Biochemist: The target is a PAS domain-containing protein from Rhodospirillales.

Target sequence: MADFKPHGTRLLSLPLEELKSADLISALDLWRSWCGDRVAPVWADVTLSAFPSKLLPMTTVVDVIDGGKDFKYRYWGSDLSRLFKREETGLLLSEHVVNQSGHIRFSQFWEVVVQIRPLVFMTIFERVEGVMAEKVNLRLPVVDEAGAVDKIISLSIMDRIGIQDFDDLSDHWQVEIAG

Starting binder: EMTKEEEEEYKQLQKEQEELKEESKEMAQEIQRSGGPSPEMRKEAQKLARALQDVTQMIMNIEVRHKKDFDWFLLFI

The two are predicted to dock like this:
Amino acid sequence: MADFKPHGTRLLSLPLEELKSADLISALDLWRSWCGDRVAPVWADVTLSAFPSKLLPMTTVVDVIDGGKDFKYRYWGSDLSRLFKREETGLLLSEHVVNQSGHIRFSQFWEVVVQIRPLVFMTIFERVEGVMAEKVNLRLPVVDEAGAVDKIISLSIMDRIGIQDFDDLSDHWQVEIAG
Amino acid sequence: EMTKEEEEEYKQLQKEQEELKEESKEMAQEIQRSGGPSPEMRKEAQKLARALQDVTQMIMNIEVRHKKDFDWFLLFI
């Protein structure tokens, strides 16, 4: 019997009404303002720099390849490179990511392609010592002139533990190690 | 170190994951050919996406338990 049972990840889809971040709500409202008579904006009407400035360093855009069979990163926020020690601009999801994170990203992108509407995903995971972290991801479709999704904008908020956790956890452990 | 039961479950879940992923690609192709998703296709797509995420989560939980390399922060990107 295991003394420690690592708690895995819980992946949730949330109704739009359950968005709580003012920044994500503002981003959703801005996306809506670009739609005109369409169910989603075309790329020419999208202005990434108009999103709340705190979101952009954690933002991605993917191109939808072959109707949703694959996805290619077009924009990769600068804090993502720093935080995750990798840069994925120009990479296909299928060619460079064969781990479980790639399967989750594929399923979420694919659902946006099919639903052609904003979707909200939340990941809850245990970090260290029973500390739970969560990230909320708002994925927004962008359509071509024919109305098919050809890009997905992903904006996210990670709680304090999710973004700052390595520094905060290291500080806590340094005090324990020194004692 | 996995038990034989965990190892068999892991293999079965990976097989289900591959089947669900292929089913997703087939549905995407059908939607493209049809000029967009019908309400019925949207319902089926939601069920399929949920199943794929559930199976993937089960696999992830097994991998975390056995301390395999795991790139879970990228789930958000």

Structural biologist: All the complexes are modelled, so both structures and binding outcomes are predictions rather than measurements.

Biochemist: For the first round, I'm thinking about Q17E+E63T in the binder. Worth it?

Structural biologist: Probably not; binding is predicted to fall. Gln17, in the binder's first helix, hydrogen-bonds to target Gln100 and rests against His103. Glutamate keeps the His103 contact but loses the bond, perhaps because it lacks the amide's hydrogen donor. Position 63, in the second helix, only grazes Gln100 either way. That points to Q17E, though the mutations aren't separated.

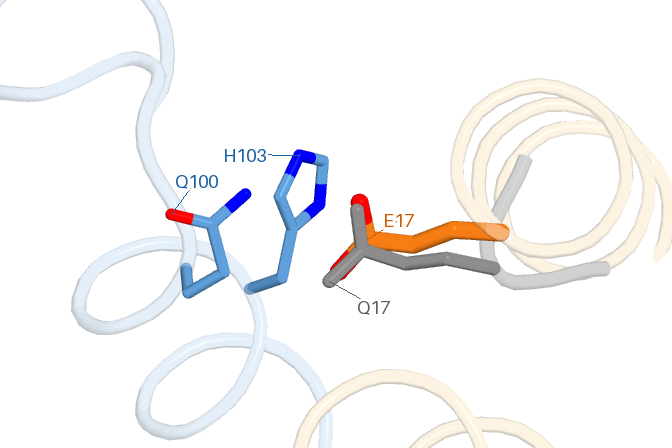
Q17E beside target Gln100 and His103, with the old side chain gray, the new one orange and target residues blue. Dashes in these pictures mark polar contacts in a single prediction; the text follows the consensus of the predictions, so the two can differ.

Biochemist: Does I77L strengthen or weaken the complex?

Structural biologist: Neither, by prediction. The binder's terminal Ile77 lies against target Thr60, Trp76, Leu80 and Phe84. Leucine keeps Trp76 and meets Arg105, while a backbone hydrogen bond moves from Thr60 to Asn137. The tail seems to trade one seating for a comparable one.

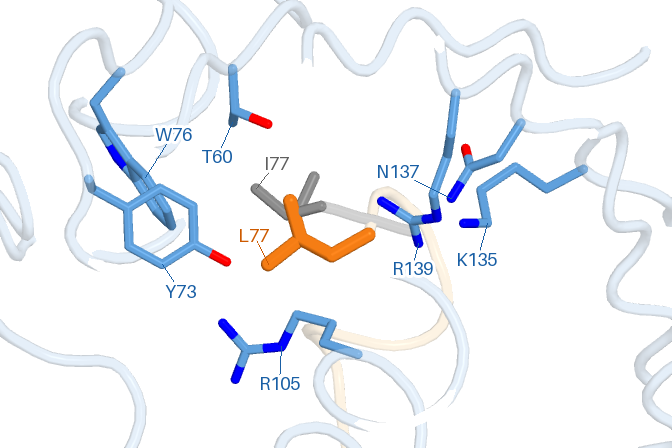
I77L with target Thr60, Trp76, Arg105, Asn137 and Arg139.

Biochemist: Is binding preserved with K21L+F76Y?

Structural biologist: Yes, essentially preserved in the model. In the first helix, Leu21 covers target His103 and Phe106 as lysine does, suggesting the charge adds little. In the third helix, Phe76 touches target Thr123, Phe125, Lys135 and Met158. Tyrosine keeps only Lys135 and drops the backbone hydrogen bonds. The contacts don't explain why that costs so little.

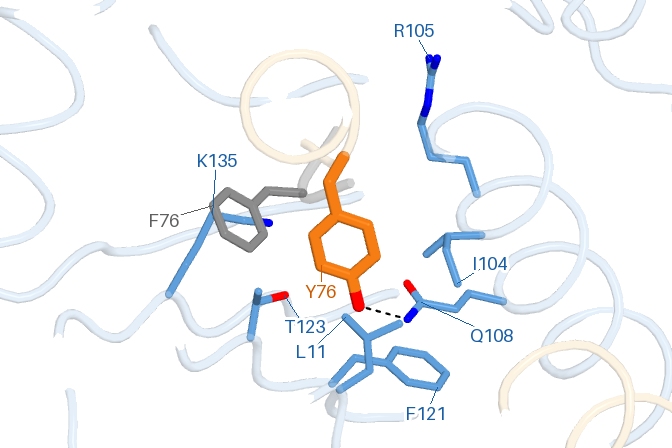
F76Y with target Ile104, Arg105, Thr123 and Lys135.

Biochemist: If the R65Q variant were built, would it beat the running best?

Structural biologist: Probably not; they're predicted to be even. Arg65, late in the binder's second helix, leans on target Pro6, whereas glutamine finds no lasting partner. That contact looks dispensable.

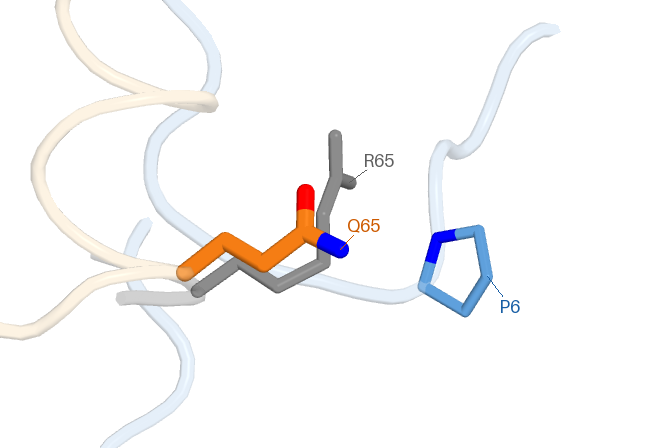
R65Q near target Pro6.

Biochemist: Can W72Y be regarded as beneficial for engaging the target?

Structural biologist: No, it's predicted to be inconsequential. Trp72, in the binder's third helix, only brushes target Phe125, and tyrosine makes no consistent contact. The larger ring apparently has little grip to give up.

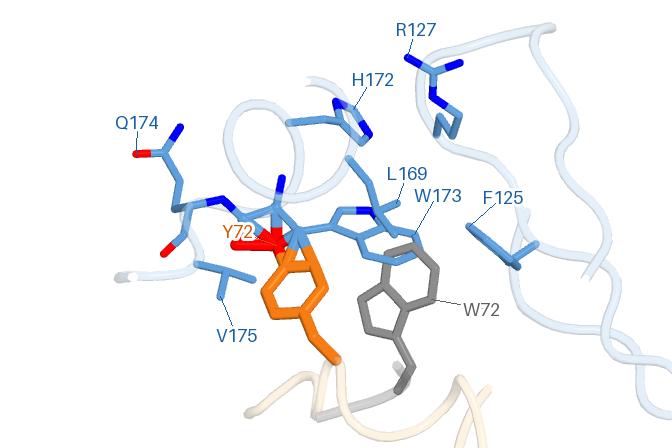
W72Y with target Phe125, Leu169 and Trp173.

Biochemist: Does the S24R variant bind less or more avidly than the running best?

Structural biologist: More avidly, the model predicts. Ser24, in the first helix, faces target Phe106 and Trp110. Arginine keeps both contacts, though the backbone hydrogen bond to Trp110 goes. Its long chain and flat, charged tip suit aromatic neighbors, which may explain the gain. The pose also shifts, bringing binder Gln53 and Gln57 against target Leu11, so the benefit needn't be local. S24R enters the running best.

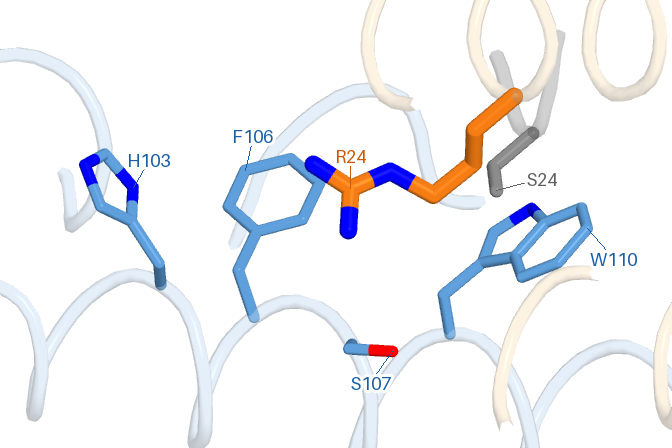
S24R with target His103, Phe106, Ser107 and Trp110.

Biochemist: How about adding A49I+L52W? Worth it?

Structural biologist: Probably, yes. A gain in binding is predicted. Both sit in the second helix. Ala49 touches target Glu111, and isoleucine reaches Trp110 too. Leu52 now only skims target Ser107, whereas tryptophan spreads across His103, Phe106 and Ser107 and hydrogen-bonds to His103. Binder Arg24 also gains hydrogen bonds to the backbone of target Gly68 and Lys69. The larger side chains plausibly fill spare room, but neither can take sole credit. Both are carried forward.

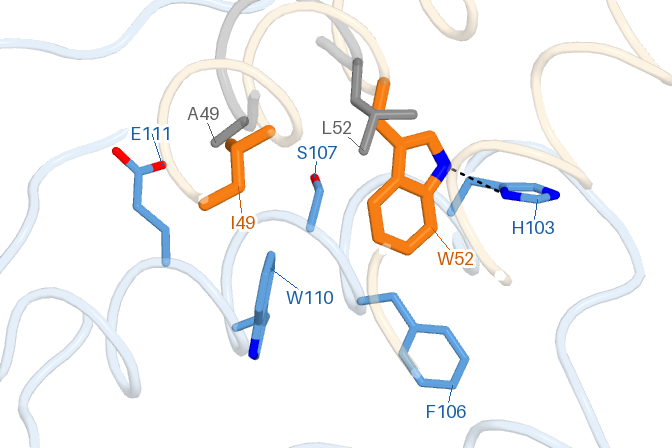
A49I+L52W with target His103, Phe106, Ser107, Trp110 and Glu111.

Biochemist: Does W52Q+F73Q strengthen or weaken the complex?

Structural biologist: The prediction is neither. Gln52 gives up tryptophan's hold on target His103 and Phe106, scarcely reaching Ser107. In the third helix, Gln73 retains only a trace of phenylalanine's contact with target Phe84. Binder Leu48 regains target Trp110, which might compensate. Still, Trp52 looks less necessary than its contacts suggest. The running best keeps both aromatics.

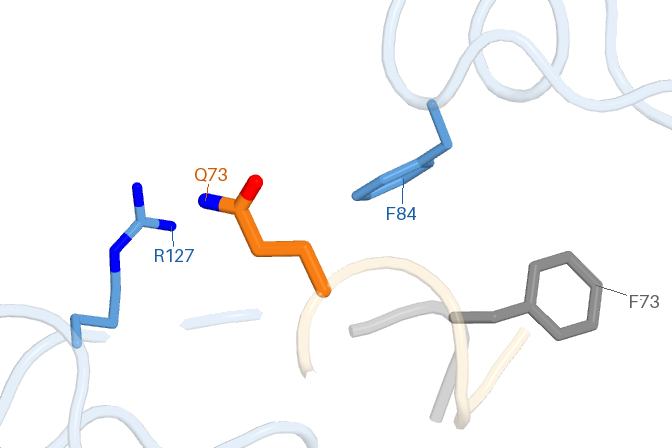
F73Q near target Phe84 and Arg127, with the old binder laid onto the new pose.

Biochemist: Is binding preserved in the R24L variant?

Structural biologist: No, it's predicted to drop. Binder Arg24 spans target Lys69, Phe106 and Trp110 while hydrogen-bonding to the Gly68 and Lys69 backbone. Leucine touches only Trp110. Since serine also trails arginine here, I infer that this site favors length with a hydrogen-donating tip, and that hydrophobicity alone isn't enough.

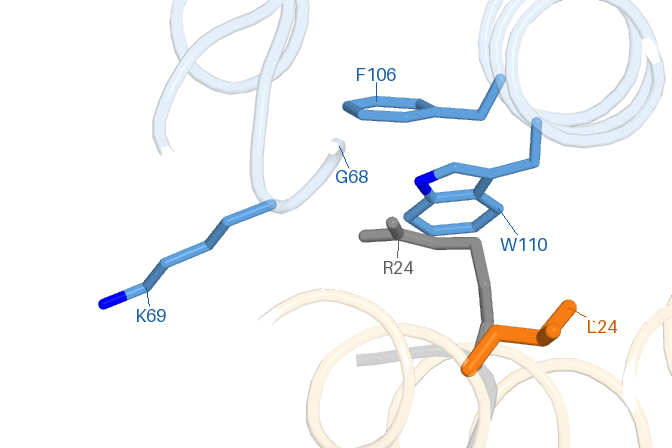
R24L with target Gly68, Lys69, Phe106 and Trp110.

Biochemist: Would an E63D variant beat the running best?

Structural biologist: Probably not; the model has them level. Binder Glu63 is at the fringe of target Gln100, and so is the shorter aspartate. The charge is unchanged, and there seems to be little contact to lose.

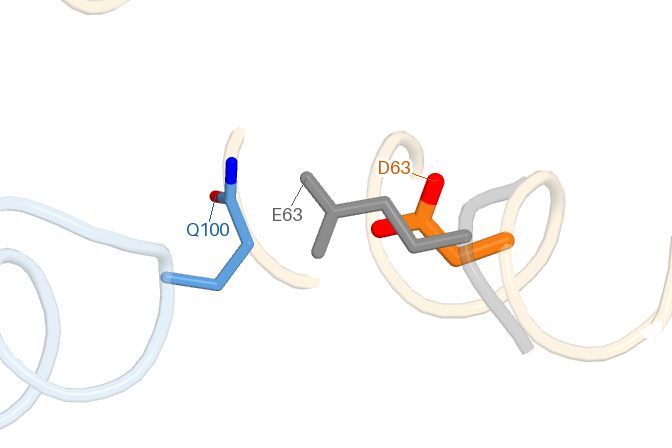
E63D near target Gln100.

Biochemist: Can Q17D+L75E be regarded as beneficial?

Structural biologist: No, it's predicted to be detrimental. Binder Gln17 now hydrogen-bonds to both target Gln100 and His103; aspartate loses those bonds and hardly reaches His103. In the third helix, Leu75 has a backbone bond to target Lys135. Glutamate instead forms a salt bridge with Arg105 and bonds to the backbone of Gly102, Ile104 and Arg105. But the pose shifts, and binder Trp52 loses its His103 bond. The new polar contacts may not repay those losses, though either mutation could be responsible.

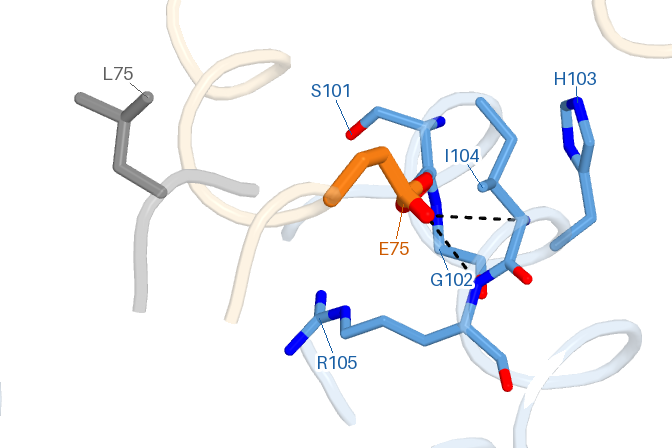
L75E with target Ser101, Gly102, Ile104 and Arg105, with the old binder laid onto the new pose.

Biochemist: Does Q32N+D71N bind less or more avidly than the running best?

Structural biologist: About equally, as modelled. In the first helix, Asn32 touches target Asp66 just as glutamine does. In the binder's loop, Asp71 glances off target Ser101, and asparagine off Trp173 instead. Both positions look peripheral, which would explain their tolerance of a shorter chain and a lost charge.

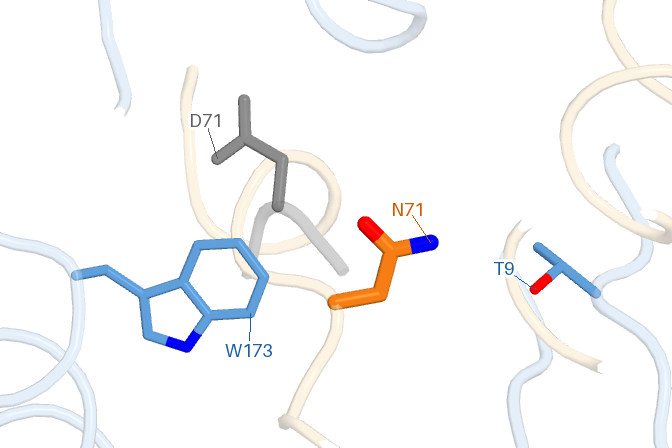
D71N with target Thr9 and Trp173.

Biochemist: I'm considering M27V+A28W. Worth it?

Structural biologist: Probably, yes; stronger binding is expected. Both lie in the first helix and touch target Trp110 beforehand. Val27 keeps that contact. Trp28 instead lies along target Asp66, Gly68 and Lys69 and hydrogen-bonds to the backbone of Asp66 and Gly67. Glycines leave a loop's backbone exposed, which could suit a broad ring carrying a hydrogen donor. That makes Trp28 the likelier contributor, though it isn't tested alone. Both join the running best.

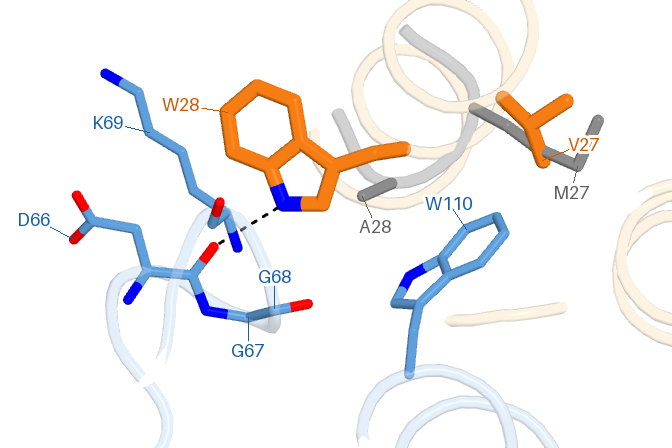
M27V+A28W with target Asp66, Gly67, Gly68, Lys69 and Trp110.

Biochemist: Does F76L strengthen or weaken the complex?

Structural biologist: Neither, according to the model. Binder Phe76 now rests only on target Lys135; leucine keeps that and adds Phe84. With tyrosine also tolerated earlier, the position seems to need no particular ring, or any ring at all. Phenylalanine stays.

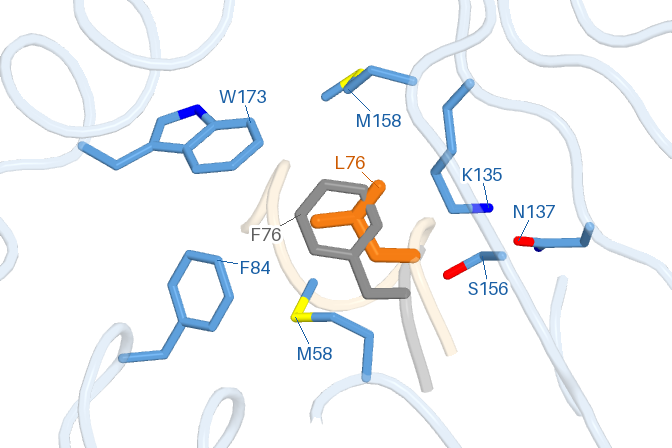
F76L with target Phe84, Lys135, Asn137 and Met158.

Biochemist: Is binding preserved with I59S+F73W?

Structural biologist: No, it's predicted to be reduced. In the second helix, Ser59 still meets target Gln100, but offers less nonpolar surface than isoleucine. Binder Phe73 currently lies against target Phe166, while tryptophan contacts Leu83 instead. Binder Trp52 also loses its hydrogen bond to target His103. Thinner packing at 59 or awkward bulk at 73 could be the cause; the pair doesn't tell us which.

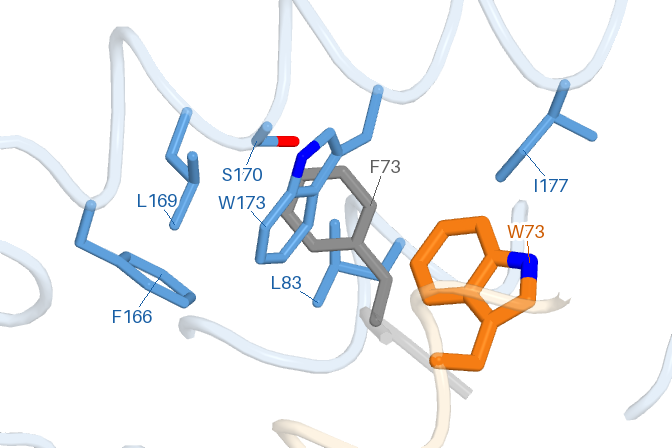
F73W with target Leu83, Phe166 and Trp173.

Biochemist: Which design comes out best overall?

Structural biologist: The one carrying S24R+M27V+A28W+A49I+L52W. It is predicted to bind far better than the start, with a confidently modelled interface.

Final binder: EMTKEEEEEYKQLQKEQEELKEERKEVWQEIQRSGGPSPEMRKEAQKLIRAWQDVTQMIMNIEVRHKKDFDWFLLFI

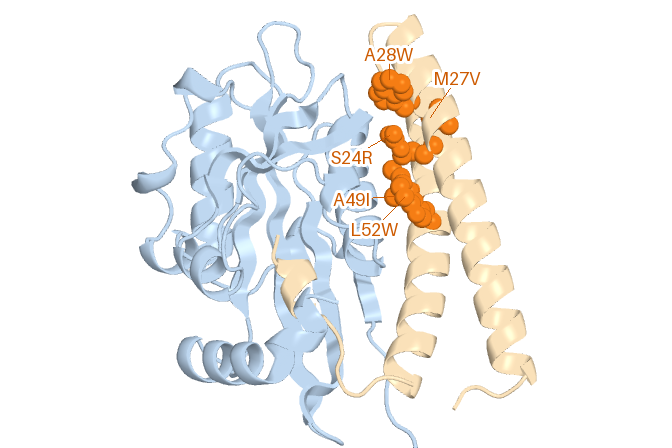
The final complex, with the target pale blue, the binder pale orange and side chains that differ from the start as orange spheres.

Biochemist: So what does this target want from a binder?

Structural biologist: The predictions favor covering the target's helical face from Gln100 to Gln115, especially Phe106 and Trp110, and reaching the loop from Asp66 to Gly68. On the binder, arginine at 24 has the clearest support, lying against both aromatics and bonding to the loop's backbone. Tryptophan at 28 extends that hold, and Val27 and Ile49 give Trp110 nonpolar neighbors. Trp52 fits beside His103 and Phe106, although glutamine there is tolerated alongside F73Q.

Around that core, the models favor an amide at binder position 17 for target Gln100 and His103. Binder Gln46, Gln53 and Gln57 add hydrogen bonds, and Ile77 tucks against the target's hydrophobic Trp76, Leu80 and Phe84. Binder positions 63, 65, 71, 72, 76 and 77 each accept at least one substitution without predicted gain.

Avoid trading Arg24 for a short or purely hydrophobic side chain. Be wary of acids at 17 and of I59S+F73W, remembering that those predicted losses come from paired mutations. And a new salt bridge, as with Glu75, need not improve predicted binding when contacts on the central face are lost.